The target is a type III secretion protein from Pseudomonas.

Target sequence: MTDALAWAQWWAFPWRTAHADWGNFSHEALYRSCHVAASATLGISPCLAPPLSITVLRLTQVSEQTLVRALALVDHISHSTAASFLPEGEQLWCRRFSKALPPNTLPLDDDAALQLLRLWVEPAIWQRLRLRFARQRVLELEKNERFFQDTRSRLDTLWQAVVWRITTLPGSDAPTDSNRLDTNDVMPPNT

Starting nanobody, numbered sequentially rather than by an antibody scheme: QVQLQESGGGLVQAGGSLRLSCAASGHTSSIYIIGWFRQAPGKEREFVGAILWNSGTTSYADSVKDRFTISRDNAKNTVYLEMNNLKPEDTAVYYCAAIKYFTTSYPRPKKYDYWGQGTQVTVSS

Backbone model:
Amino acid sequence: MTDALAWAQWWAFPWRTAHADWGNFSHEALYRSCHVAASATLGISPCLAPPLSITVLRLTQVSEQTLVRALALVDHISHSTAASFLPEGEQLWCRRFSKALPPNTLPLDDDAALQLLRLWVEPAIWQRLRLRFARQRVLELEKNERFFQDTRSRLDTLWQAVVWRITTLPGSDAPTDSNRLDTNDVMPPNT
Amino acid sequence: QVQLQESGGGLVQAGGSLRLSCAASGHTSSIYIIGWFRQAPGKEREFVGAILWNSGTTSYADSVKDRFTISRDNAKNTVYLEMNNLKPEDTAVYYCAAIKYFTTSYPRPKKYDYWGQGTQVTVSS
């Protein structure tokens, strides 16, 4: 499937890869016939798809385990001295990358990784991308004020580097480090 | 809801060992992370370590790394904190707590919705 086709299909049917907390979407044919109702239930406003973003598209395609790893990397970049479930090699990479980034000027909340994702993407993308995460986590984040700041370049660099790492150095089922996360270690439980 | 109950606290000599238990009941399938915290008199609650409920992967504060071990008994819905080479500065009330979803903010006490009552650990010199 081409990236352009995958982007268009994700834009039209973002619930196909939704976290289970958002509902049961196992019957794809039913949801296609009830598209307006599904969109309204999920808080998705109709709009034209924006230009393809390869970095965002990869975040829609990776496994839930890989997605959680991406957020863990972003959070540890933001809190590089804090405790982490990440293997030591990944913690070291985060510290080195954090030193290479411009200083953060945003007031980070408790869920810094998800906050930074929400601030990085356009609102219409967020309405669809948020479905990849546990519903309560998203609702709690959205209680915070969303504000637009001139930090787009830093966020582009951050997310491009993290997505590159998770797609070219995948966390396989057989890690090479005894401290590495398991396939399901950081994934939320199904509801 | 989830209920948590700590046990196993007590008085121990410096250099000794102690094992705390955190028994979970209720809607335990909703648990994602169990964290251990401690609070010494006059101090704020301090992160000790955490475990992912399903996989058993652990994370520790630097102050206790290599001395403390967190584990889970899959059959009993119970998480353990094994404390070795105890020091007087480890004296505190120890708490277990639970979060229902993944967050990298798990060292922060305010992220935890469910707390046990606490168990006292006293390390004599």

All structures and outcomes here are computed predictions, not measurements, and real binding may differ.

Does Y32Q with A50F make the nanobody's association with the target less stable?

Yes, the predicted association is less stable, so the starting nanobody remains the working design. Its Y32, in CDR1, has no consistent target contact, and A50, in CDR2, only grazes target F85. The variant cannot be placed reliably, and those sparse contacts do not explain the loss.

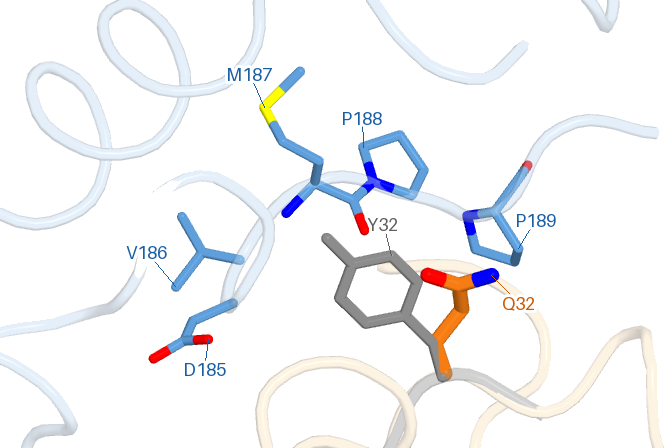
Y32Q overlaid on the earlier pose, with the old side chain gray, the new one orange and target residues D185 to P189 blue. The close-ups each come from a single predicted structure, whose polar contacts are dashed; a bond that most other predictions lack is treated as absent in the text.

Can S59D with S105A be regarded as beneficial for engaging the target?

No, the pair is predicted to be highly detrimental. In the working design, S59 in CDR2 hydrogen-bonds to the backbone of target S84 and rests against F85, while S105 in CDR3 lies against target D110. No dependable binding pose emerges for the variant. A charge beside an aromatic ring may be costly, but either swap could be responsible.

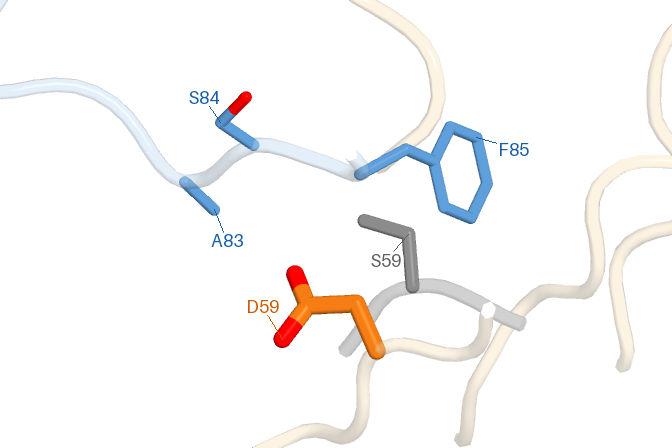
S59D beside target A83, S84 and F85.

Is the variant with T104N and S105A worth synthesizing for tighter binding?

No, it is expected to bind worse. Binder T104, in CDR3, touches and hydrogen-bonds to target D75, and its neighbor S105 meets target D110. The swaps remove two small hydroxyl side chains that plausibly suit this acidic patch, though the variant's own contacts are uncertain.

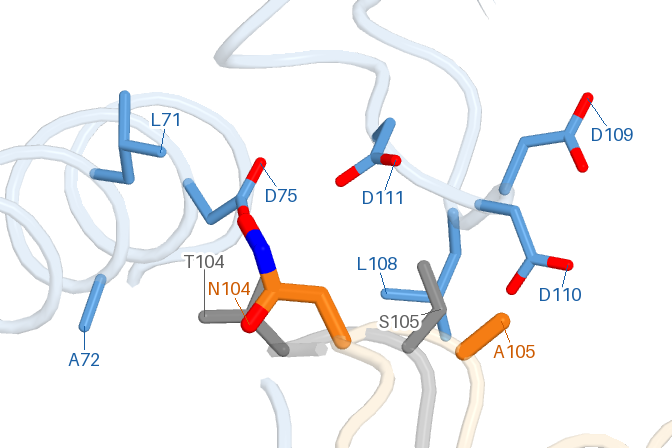
T104N and S105A near target D75, D109, D110 and D111.

Put plainly, does A50M with Y106M help or harm binding?

It harms predicted binding, and the working design stays. Binder Y106, in CDR3, lies against target F85 and hydrogen-bonds to the backbone of A83, S84 and F85. Methionine has neither its ring nor its hydroxyl, and at binder position 50 it adds bulk close to target F85. Either change could matter, and there is no reliable pose to consult.

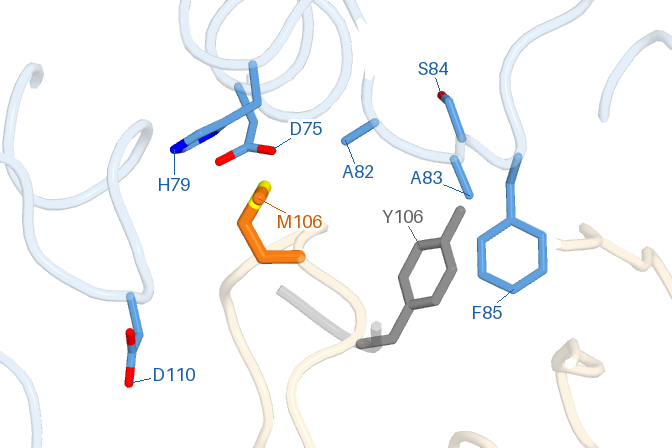
Y106M overlaid on the earlier pose, near target A83, S84 and F85.

Does T58F with F102D make the association less stable?

No, the modelled association becomes far more stable, and this variant becomes the working design. In CDR3, F102 lies against target V68 and F85. Its replacement, D102, keeps the V68 contact and adds a salt bridge and a backbone hydrogen bond with target R137. Binder position 58, in CDR2, only skims the target with either side chain.

Elsewhere, binder S59 gains packing with target S84, binder Y101 meets target Q136, and binder T104 hydrogen-bonds to target D111. Charge pairing is an appealing explanation, but this variant alone cannot separate the swaps.

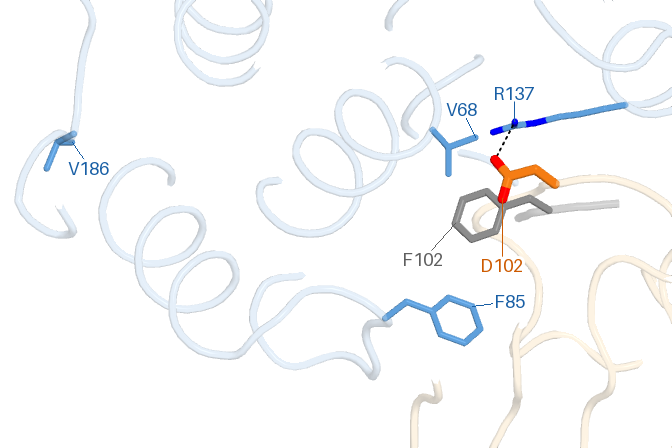
F102D with target V68, F85 and R137.

Can Y101D with Y106F be considered beneficial for engagement?

No, it is computed to be very detrimental. Binder Y101, in CDR3, rests on target A134, Q136 and R137, whereas D101 makes no lasting contact. Binder F106 still sits against target A83 to F85 but, lacking the hydroxyl, loses the hydrogen bonds to their backbone. Both of the binder's hydrogen bonds to target D111 also go, and new contacts with target A83 and D110 apparently do not compensate.

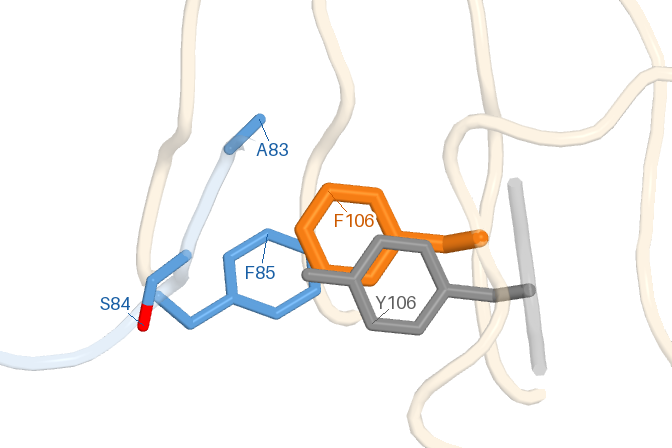
Y106F against target A83, S84 and F85.

Is the Y101Q variant worth making if the goal is tighter binding?

No, it is predicted to bind far worse. This lone swap replaces the ring lying across target A134, Q136 and R137, and the binder no longer settles into a convincing pose. Glutamine can hydrogen-bond, but it probably cannot supply the broad, flat surface that tyrosine offers these residues.

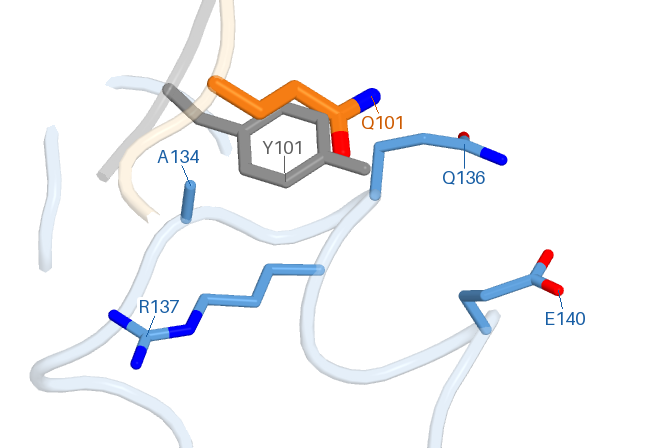
Y101Q near target A134, Q136, R137 and E140.

In plain terms, does S59K with Y101S help or harm?

It greatly harms modelled binding, and the binder adopts a different pose. Its K59 still touches target F85 but loses serine's hydrogen bond and packing with target S84. Its S101 merely brushes target D111 and R137, in place of tyrosine's extensive contact. Weakening both footholds may be what lets the binder shift.

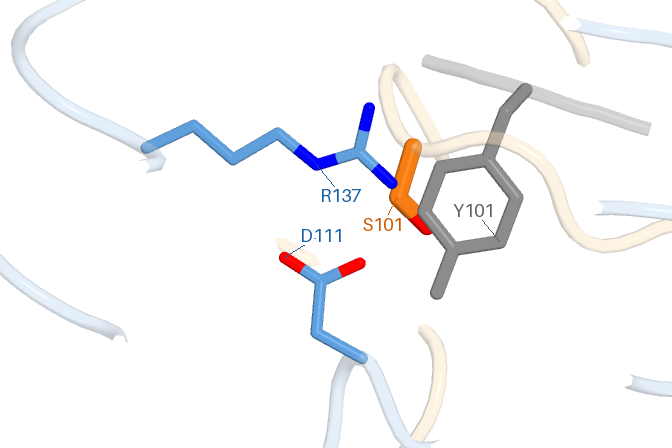
Y101S near target D111 and R137, with the old binder overlaid on the new pose.

Does Y101N destabilize the association?

Yes, the complex is expected to be much less stable. The variant has no trustworthy placement, but asparagine is shorter than glutamine and seems no better able to cover target A134, Q136 and R137. The working design keeps Y101.

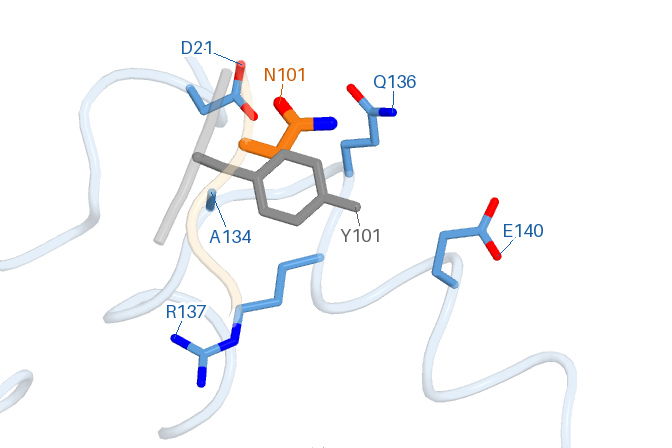
Y101N overlaid on the earlier pose, near target A134, Q136 and R137.

Is Y101T with D113V beneficial for engaging the target?

No, the prediction is strongly detrimental, with no clear pose. Binder D113, in CDR3, has only glancing contact with target Q136, while Y101 packs against it and its neighbors. Losing the ring would fit the other variants at position 101, although valine may contribute too.

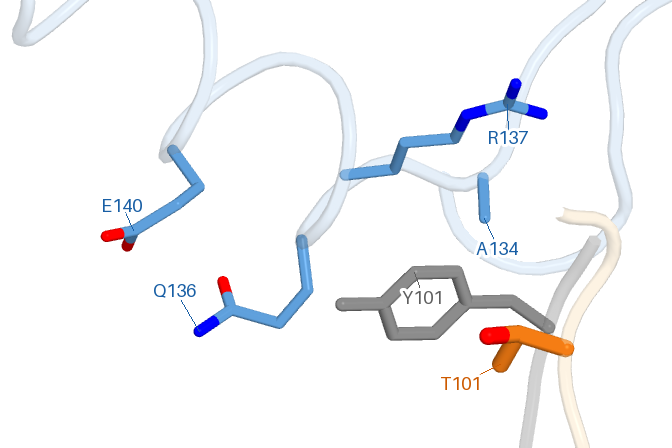
Y101T beside target A134, Q136, R137 and E140.

Would T57Y with S105R be worth synthesizing for a tighter binder?

No, its predicted binding is much worse. In the working design, T57 in CDR2 sits against target F85, and S105 hydrogen-bonds to the backbone of target D111. Arginine might seem suited to an acidic loop, but both swaps put large side chains where small ones already fit. Crowding is only an inference, since the variant's pose is unresolved.

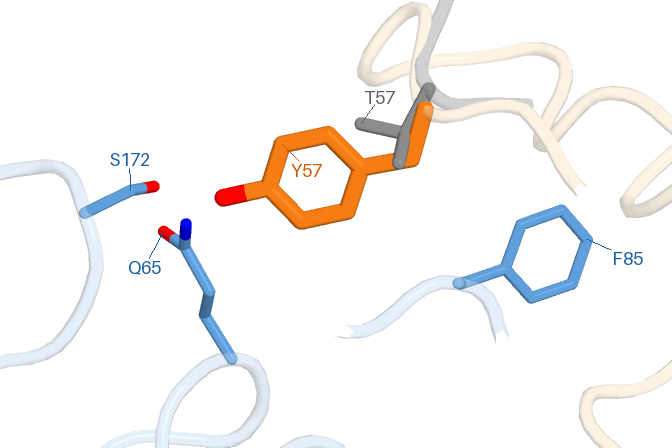
T57Y overlaid on the earlier pose, with target Q65, F85 and S172.

Simply put, does D102E help or harm binding?

It harms computed binding severely. Binder D102 touches target V68 and holds R137 through a salt bridge and a backbone hydrogen bond, whereas E102 yields no reliable arrangement. Glutamate keeps the charge and adds just one methylene group, which suggests that this site depends on reach and geometry as well as charge.

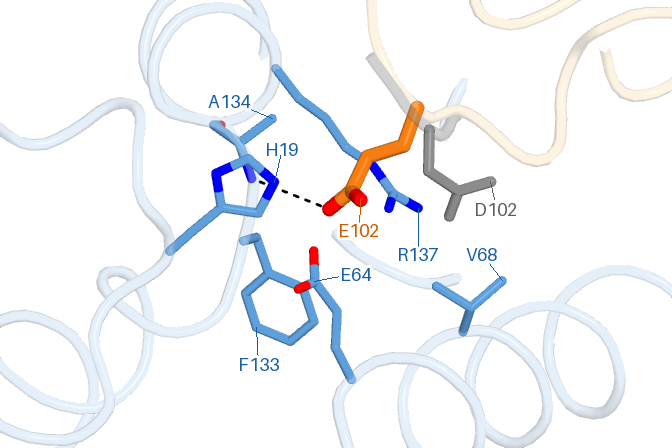
D102E among target E64, V68, F133, A134 and R137.

Does F58T make the association less stable?

No, predicted stability improves, and this variant becomes the working design. Either side chain only skims target S84 and F85, and binder R108 loses its packing against target D110, so the contacts do not explain the gain. The swap does restore the original threonine, leaving F102D as the only difference from the start. The earlier improvement can therefore be credited to F102D.

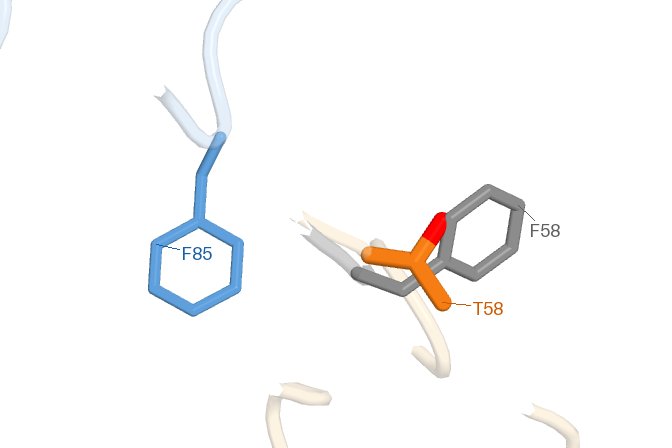
F58T near target F85.

Can S105K with R108Y be counted as beneficial for engagement?

No, it is expected to be highly detrimental. Binder S105 hydrogen-bonds to target D110 and the backbone of D111. Binder R108, also in CDR3, forms a salt bridge with target D110 and hydrogen-bonds to the backbone of D109. The variant cannot be positioned with confidence. Its net charge is unchanged, so this acidic loop probably needs precisely placed partners.

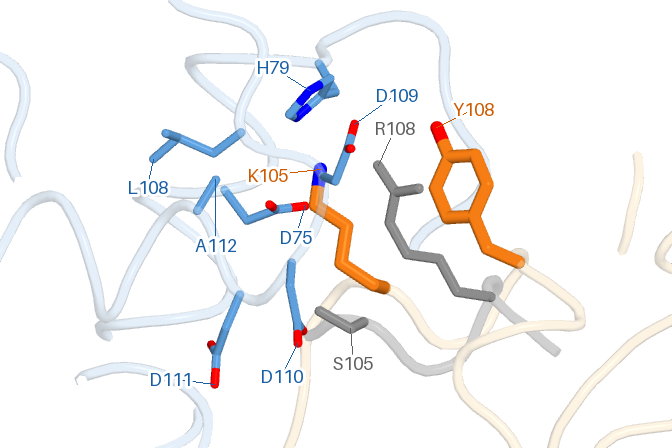
S105K and R108Y near target D75, D109, D110 and D111.

Plainly, does S59A with D113P help or harm binding?

It helps predicted binding, and both swaps join the working design. Binder A59 gives up serine's hydrogen bond to target S84 but now nestles against A83 as well as S84 and F85. Binder P113 loses aspartate's faint contact with target Q136, while binder K111 gains a salt bridge to target E140. Proline may reshape CDR3, or removing a negative charge may free that lysine, but neither swap is tested alone.

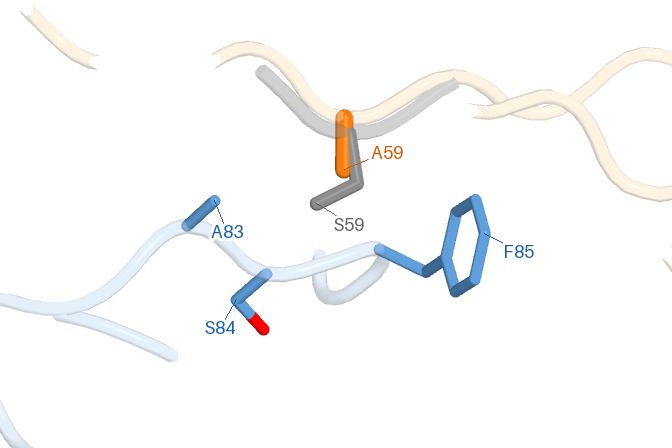
S59A against target A83, S84 and F85.

Which design comes out best overall?

It carries S59A, F102D and D113P: QVQLQESGGGLVQAGGSLRLSCAASGHTSSIYIIGWFRQAPGKEREFVGAILWNSGTTAYADSVKDRFTISRDNAKNTVYLEMNNLKPEDTAVYYCAAIKYDTTSYPRPKKYPYWGQGTQVTVSS

Its interface is modelled with confidence, and it is predicted to bind far better than the starting nanobody.

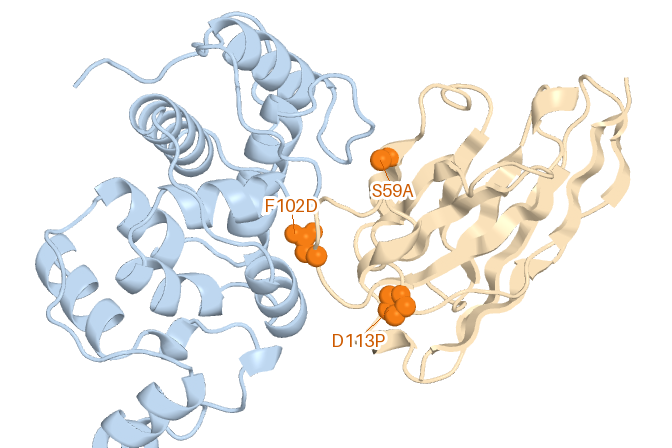
The whole final complex, with the target pale blue, the binder pale orange and side chains that differ from the start as orange spheres.

What does this target want from a binder?

The predictions favor a binder that meets three patches. Around target R137, they favor aspartate at binder position 102, the best-supported gain, beside the broad ring of Y101. Around target F85, they favor packing from binder I33, A50, L52, T57 and a small residue at 59, with Y106 supplying both a ring and hydrogen bonds to the target backbone. At target D75 and D109 to D111, they favor the binder's small hydroxyl residues T104 and S105 and its positive R108 and K111. That lysine also reaches target E140 when A59 and P113 come together.

The predictions argue against smaller polar residues at binder position 101, the longer glutamate at 102 and phenylalanine at 58. More tentatively, since the evidence comes from paired swaps, they discourage charge at 59, extra bulk at 50, 57 or 105, and replacing T104, Y106 or R108.